# Editing a minibinder against a bacterial response regulator

The target is a bacterial response regulator.

Target sequence: MKKILIVDDSVSIANAMRRALESLRYEVETLHESATFFDGRVTAFDPDLLILDINMPRFDGFYVLEMAKKINTCPRAKFLMCSTKIFEQDLNRARSLGADDFLIKPFNAAELTAKISALIGPP

Starting binder sequence: SMSEEQIRRIAERYAKNLVAYGNSGKMVAEFLEPIARVAAERMKEEPDPEALKLLERLKKAKTDEEAEEIALQILIRIMRRAAREKREEEAAEQ

Predicted starting complex, target first:
């Protein structure tokens, strides 16, 4: 069973994504505060995919992406970045930091599922 | 929740990679200090005084080996607080 971690400070958005992906038979966990990304729980979960919101307080998604890659927190994971507004420069920055793809809010379940299947395959 | 063995294994990996990433003990300490302080805030506790002492030592570390050992101790303390928080959350749900 493929494991997905959703990192988004919006509890309602994270839970909506969780419900959709669990209904498709993915194993899903959520984190609502970026500062807890590095306390060991993420490494213990060992996700196949991280859905990482960019706009978060304290540590934004660019910070989390860069540090996770550099300290090899999730060595098997693909990184799907997620945000409501992204400029071309932000896309280039995320790619240079090692992001695998982007998803721009708002999106529907079909768009989410298509991105996930392309990155990690079926559940 | 994570066992003590899991905490140590993960902390060892993080400490090694943080030292390899950072080009000084000061830079590694600057990354860890905000994480340690947020961990205390989540538990509604004062910052861990031993972790703060270790952060000051880390800033003055002379070798990568010394920096790695100090970072390891800080990370273990951070992860233990997180594990305690998880146990308290599970108990409250009952």
């Amino acid at each position: 069973m493929k494991k997905i971690l959703i990192v988004d400070d919006s509890v309602s958005i994270a839970n909506a994504m969780r419900r959709a992906l669990e209904s498709l038979r993915y194993e899903v966990e959520t984190l609502h505060e970026s500062a807890t990304f590095f306390d060991g729980r993420v490494t213990a979960f060992d996700p196949d995919l991280l859905i990482l919101d960019i706009n978060m307080p304290r540590f934004d998604g660019f910070y989390v992406l860069e540090m996770a890659k550099k300290i090899n927190t999730c060595p098997r994971a693909k990184f799907l970045m997620c945000s409501t507004k992204i400029f071309e420069q932000d896309l280039n920055r995320a790619r240079s930091l090692g992001a695998d793809d982007f998803l721009i809010k708002p999106f529907n379940a079909a768009e989410l599922t298509a991105k996930i299947s392309a990155l990690i395959g079926p559940p | 929740s994570m066992s003590e063995e899991q905490i140590r294994r993960i902390a060892e990996r993080y400490a090694k990679n943080l030292v390899a990433y950072g080009n000084s003990g000061k830079m590694v300490a600057e990354f860890l200090e905000p994480i340690a302080r947020v961990a205390a805030e989540r538990m509604k506790e004062e910052p861990d005084p031993e972790a703060l002492k270790l952060l000051e030592r880390l800033k003055k570390a002379k070798t990568d080996e010394e920096a790695e050992e100090i970072a390891l101790q800080i990370l273990i303390r951070i992860m233990r607080r997180a594990a305690r928080e998880k146990r308290e959350e599970e108990a409250a749900e009952q």

The structures and effects on binding described here are computed, so they are plausible estimates and not measurements.

## L72A

What happens when the binder's L72, in helix 4, is cut back to alanine?

Prediction: L72A comes out behind the starting design. L72 has no stable contact with the target, yet the mutant cannot be placed on the target reliably. The leucine may help hold the binder's helices together, though the contacts do not show this. The starting sequence remains the working design.

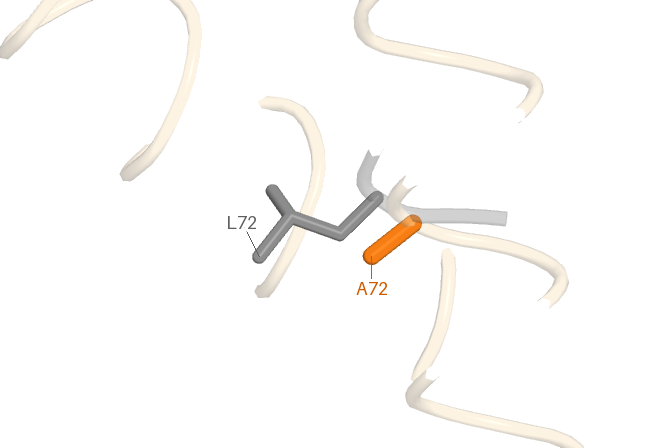
L72A, with the old side chain in gray and the new one in orange; target residues, blue in these close-ups, are too distant to appear here. Throughout, dashed lines are the polar contacts of just the one model drawn; some don't hold up in repeat predictions, and the text doesn't count them.

## N23G

How does the binder respond to glycine in place of its loop residue N23?

Prediction: The effect of N23G is strongly positive, and this mutant becomes the working design. Neither asparagine nor glycine keeps in contact with the target, but elsewhere the binder's V38 now rests against target E33. Glycine allows backbone shapes that other residues find difficult, so it may let the loop settle the neighbouring helices more favorably.

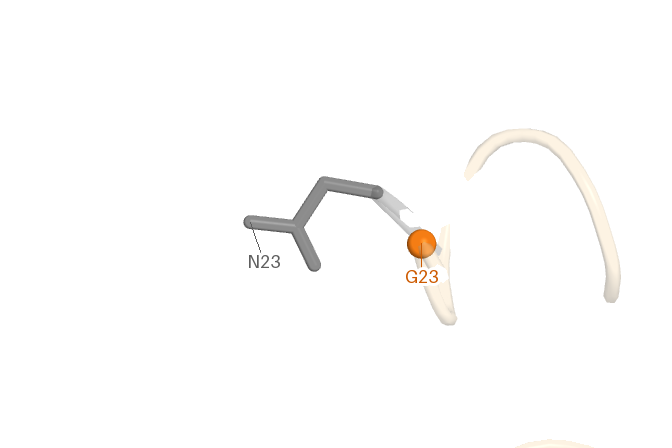
N23G, with no target residue near enough to be drawn.

## E41K

What does reversing the charge of binder E41, in helix 2, do?

Prediction: E41K falls far behind the working design and is dropped. E41 forms a salt bridge with target R58, while the lysine mutant has no dependable placement. A likely reason is that a positive side chain facing the arginine turns attraction into repulsion.

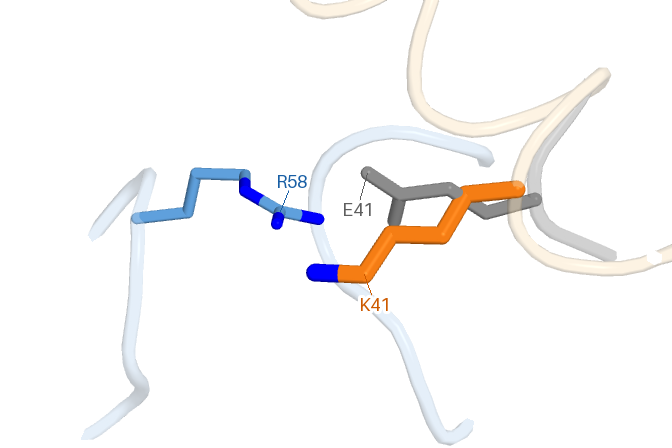
E41K laid onto the earlier design's pose, beside target R58.

## Y21R

How does arginine compare with the binder's Y21, in helix 1?

Prediction: Y21R has a large negative effect, so the tyrosine stays. Y21 hydrogen-bonds to target E66 and lies against M67 and K70. Arginine keeps only the contact with K70, which brings two positive charges close together, and binder I10 also loses touch with target A44. A neutral ring tipped with a hydroxyl seems better suited to this partly greasy, partly charged patch.

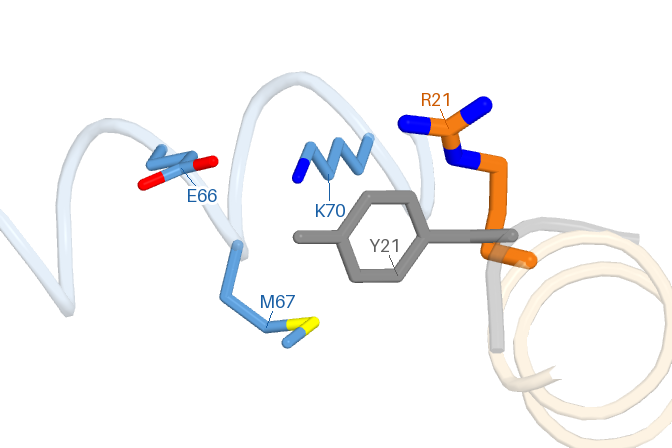
Y21R with target E66, M67 and K70.

## Y14M

What if the binder's Y14, also in helix 1, becomes methionine?

Prediction: Y14M comes out far behind and is not kept. The tyrosine sits among target F38, I71 and T73 and hydrogen-bonds to T43. The mutant docks differently, with M14 against target Y63, E66 and M67 and a backbone hydrogen bond to Y63. Methionine is hydrophobic but lacks both the ring and the hydroxyl, which suggests that one or both help fix the binder's position.

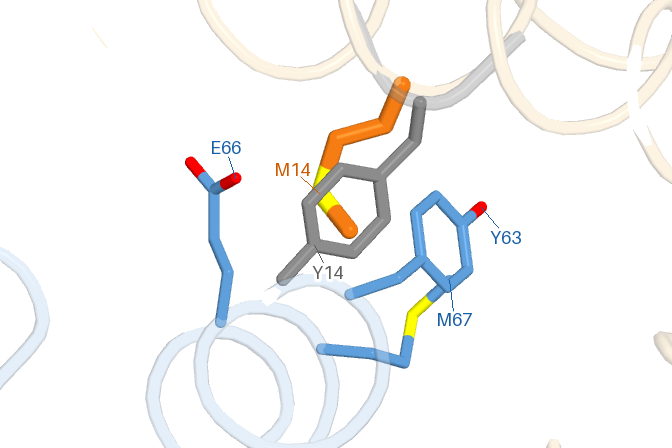
Y14M with target Y63, E66 and M67, the old binder laid onto the new pose.

## P34V

What comes of exchanging the binder's P34, in helix 2, for valine?

Prediction: P34V comes out ahead and joins N23G in the working design. Valine leans on target F59, as proline does. Elsewhere, target R58 loses both its contact with binder V38 and its salt bridge with binder E41, so the contacts alone do not explain the gain. Valine may fit F59 better, or steady the helix by restoring the backbone NH that proline lacks.

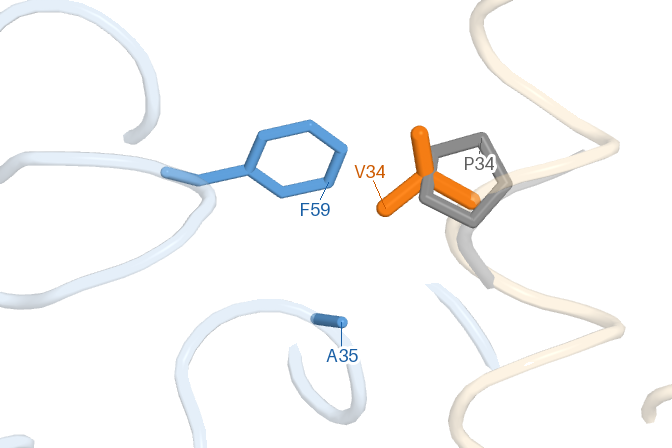
P34V with target A35 and F59.

## Y21D

How does the design fare with a negative charge at binder position 21?

Prediction: The effect of Y21D is strongly negative, and the working design is unchanged. Aspartate keeps none of the tyrosine's contacts with target E66, M67 and K70, and the binder shifts. It is probably too short and polar to cover M67, and E66 may repel it. Since arginine also does poorly, the position appears to depend on the tyrosine's shape and hydrogen bond more than on charge.

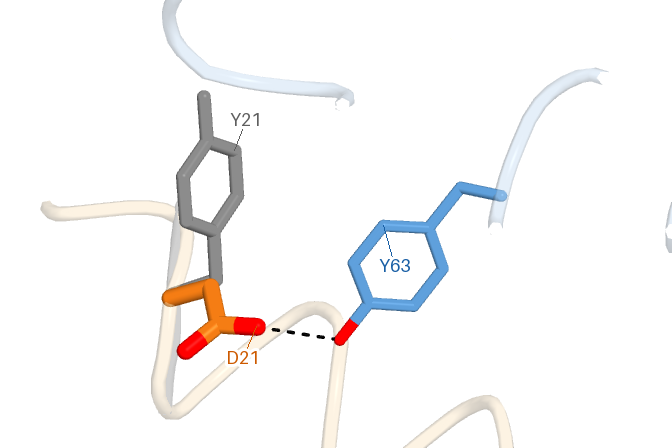
Y21D with target Y63, the old binder laid onto the new pose.

## Y14L

What does leucine do in place of the binder's Y14?

Prediction: Y14L ends up far behind and is discarded. In the working design, Y14 touches target F38, G40, T43, I71 and T73 and hydrogen-bonds to T43. Leucine instead meets target Y63 and M67, with a backbone hydrogen bond to Y63, and binder M79 comes away from target D39. This resembles the methionine mutant and suggests that hydrophobicity alone cannot hold the site.

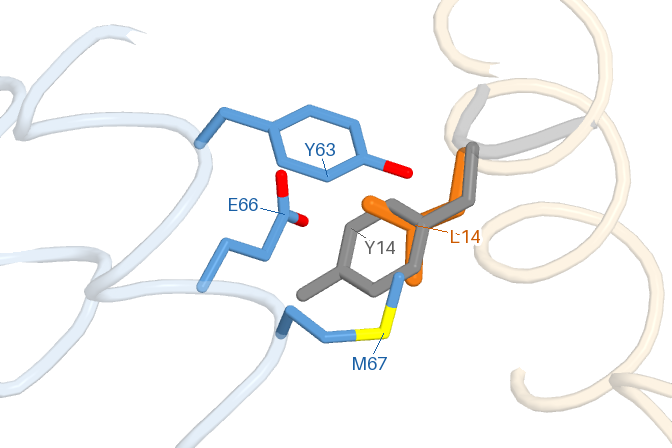
Y14L with target Y63, E66 and M67, the old binder laid onto the new pose.

## M79G

What follows from removing the side chain of binder M79, in helix 4?

Prediction: M79G is about level with the working design, which keeps its methionine. M79 lies against target D39 and G40, whereas glycine only grazes D39. Meanwhile, binder M2 gains a contact with target R41, and binder I10 with target G40. These may offset the loss, or the methionine may contribute little to begin with.

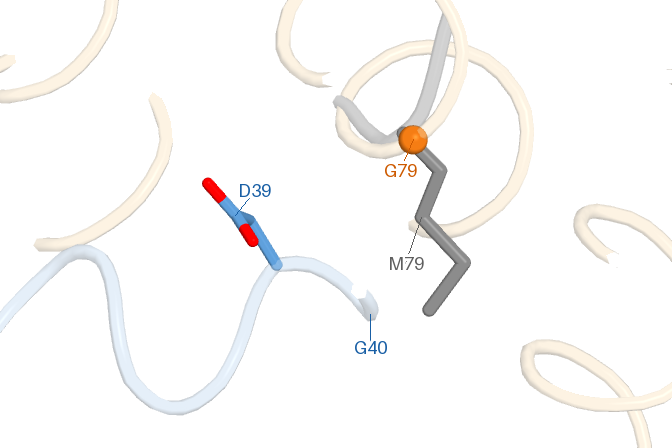
M79G with target D39 and G40.

## Q6E

What changes when the binder's Q6, in helix 1, becomes glutamate?

Prediction: Q6E is roughly neutral and is not carried forward. Both side chains only brush target A44. The position lies at the rim of the interface, where the added charge can presumably stay in water.

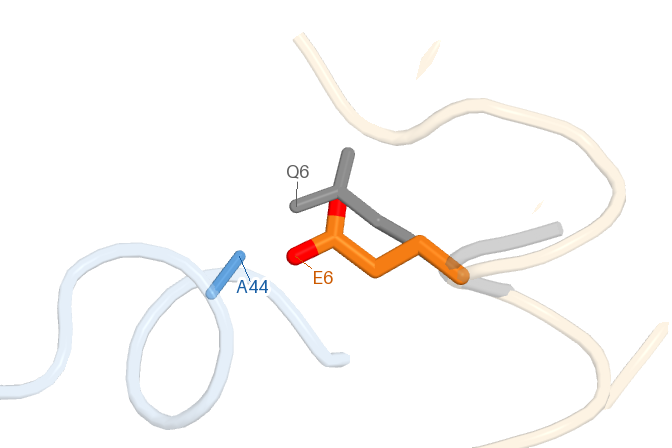
Q6E with target A44.

## R42F

How does phenylalanine compare with the binder's R42, in helix 2?

Prediction: R42F has a large negative effect, so the arginine is retained. R42 rests on target T36, despite lying near the positive charge of target R41. Phenylalanine removes that pairing of like charges but finds no lasting contact of its own.

The losses also spread. Binder R13 gives up its hydrogen bond to the backbone of target N72, binder Y14 its contact with target I71, and binder E85 its salt bridge with target R41. The long, flexible arginine may help seat the binder as a whole.

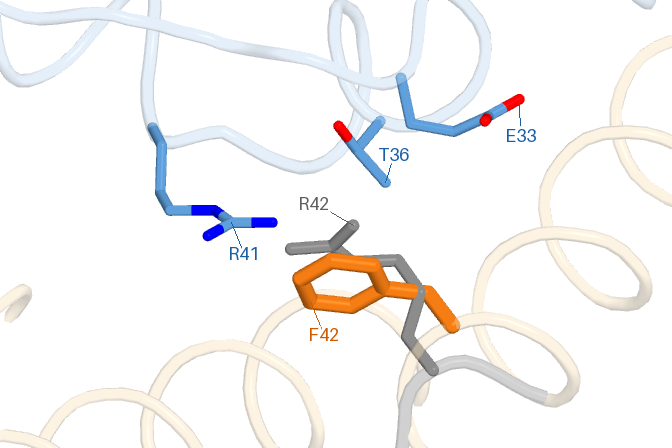
R42F with target E33, T36 and R41.

## L75W

What happens when the binder's L75, in helix 4, grows into tryptophan?

Prediction: L75W makes little difference, and the leucine stays. L75 only just reaches target F38, while tryptophan hydrogen-bonds to the F38 backbone and presses against target I71. The added contacts bring no clear gain, perhaps because fitting in the large ring has a cost of its own.

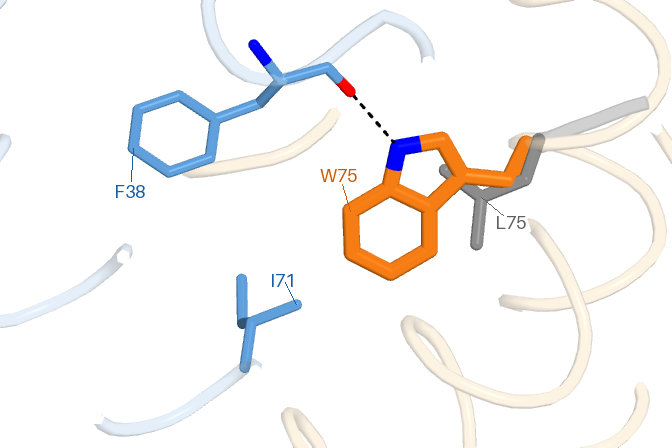
L75W with target F38 and I71.

## Y21R with V34 present

What does Y21R do now that the working design carries P34V?

Prediction: Y21R again comes out far behind and is set aside. Without the tyrosine's hydrogen bond to target E66 and its contacts with M67 and K70, the binder this time has no reliable placement. The benefit of V34 apparently cannot make up for losing Y21.

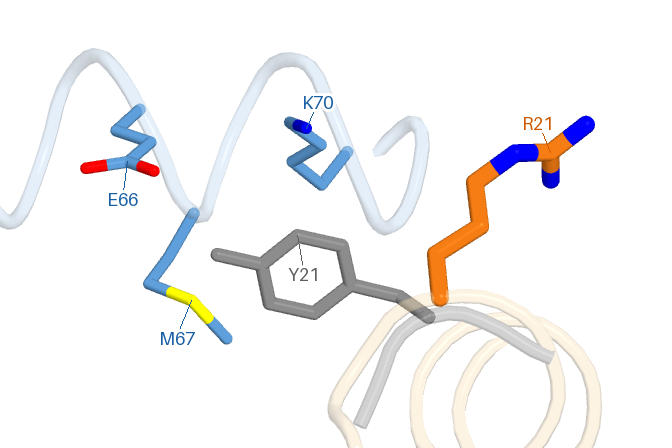
Y21R laid onto the earlier design's pose, with target E66, M67 and K70.

## I35V

What is the effect of shortening the binder's I35, in helix 2, to valine?

Prediction: I35V roughly ties with the working design and is not adopted. Valine preserves the contacts with target F38 and F59 and adds one with D39. A slightly smaller branched side chain seems to serve these two aromatic rings about equally well.

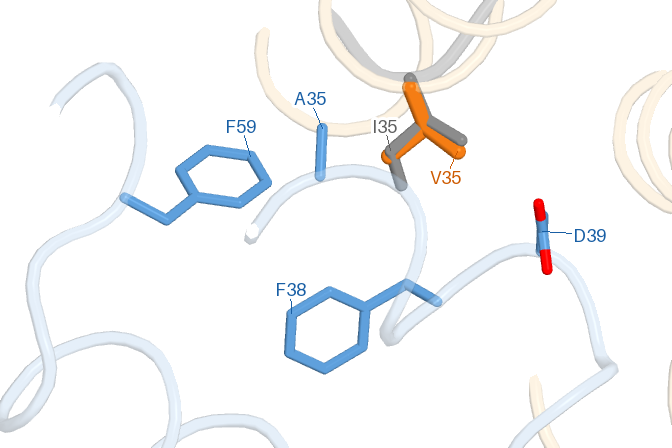
I35V with target A35, F38, D39 and F59.

## I35Y

What about tyrosine at the same binder position?

Prediction: For I35Y the effect is strongly negative, and isoleucine remains. Tyrosine still touches target F38 and F59 and also reaches A35 and T36, while the salt bridge from binder E41 to target R58 returns. However, binder F31 loses target F59, and binder V38 loses target E33. The bulky ring may wedge helix 2 out of its close fit, at a cost that outweighs the new contacts.

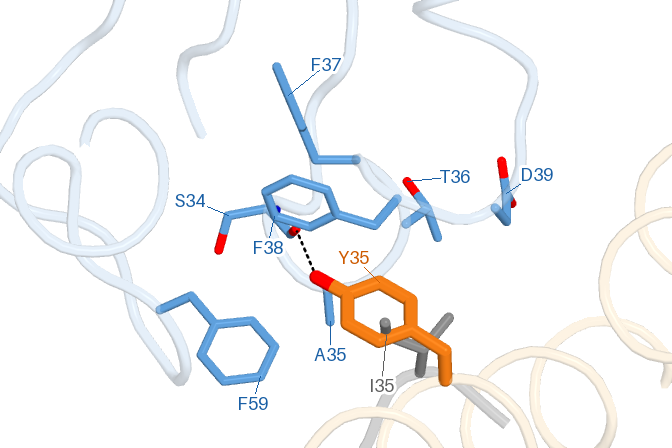
I35Y with nearby target residues, including A35, T36, F38 and F59.

## L75K

How does the design respond to lysine at binder position 75?

Prediction: L75K lands far behind and is rejected. Leucine makes only glancing contact with target F38, yet the lysine mutant cannot be docked with confidence. Because tryptophan is tolerated here, the likely problem is a charge in hydrophobic surroundings.

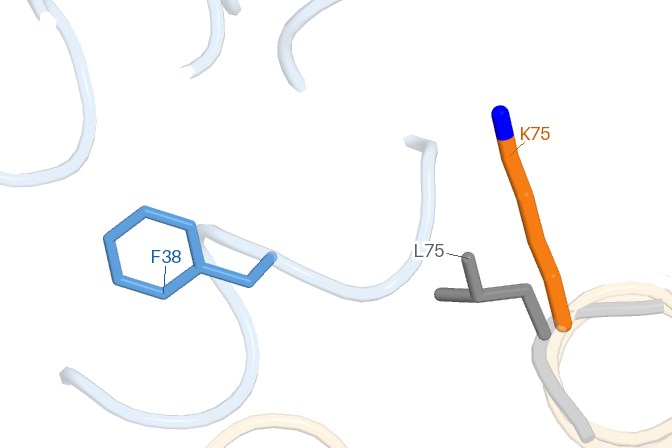
L75K laid onto the earlier design's pose, beside target F38.

## The final design

The best design is N23G/P34V, which comes out far ahead of the start in the prediction and has a confidently modelled interface.

Final binder sequence: SMSEEQIRRIAERYAKNLVAYGGSGKMVAEFLEVIARVAAERMKEEPDPEALKLLERLKKAKTDEEAEEIALQILIRIMRRAAREKREEEAAEQ

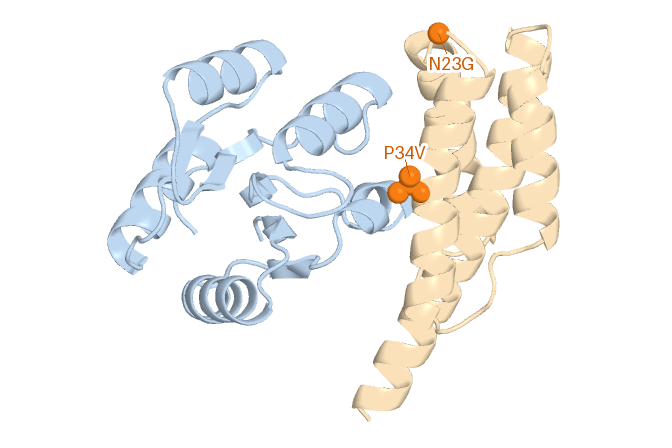
The final complex, with the target in pale blue, the binder in pale orange and the N23G/P34V changes as orange spheres.

## What does this target want from a binder?

The predictions favor two tyrosines on the binder's helix 1. Y14 sits among target F38, I71 and T73 and hydrogen-bonds to T43, while Y21 covers target M67 and K70 and hydrogen-bonds to E66. Methionine or leucine at 14, and arginine or aspartate at 21, are strongly disfavored.

On helix 2, binder F31, V34 and I35 cover the target's hydrophobic patch around F38 and F59, though F31 is untested. The predictions prefer valine to proline at 34, and a compact branched side chain to tyrosine at 35. They also favor arginine over phenylalanine at 42, and avoiding lysine at 41 near target R58, even though the salt bridge there appears dispensable.

Away from the main contacts, the predictions favor glycine at binder position 23, leucine over alanine at 72, and a hydrophobic residue over lysine at 75. Positions 6 and 79 tolerate the edits tried. Extra contacts alone do not ensure better predicted binding, and both retained edits may work by helping the binder present the interface it already has.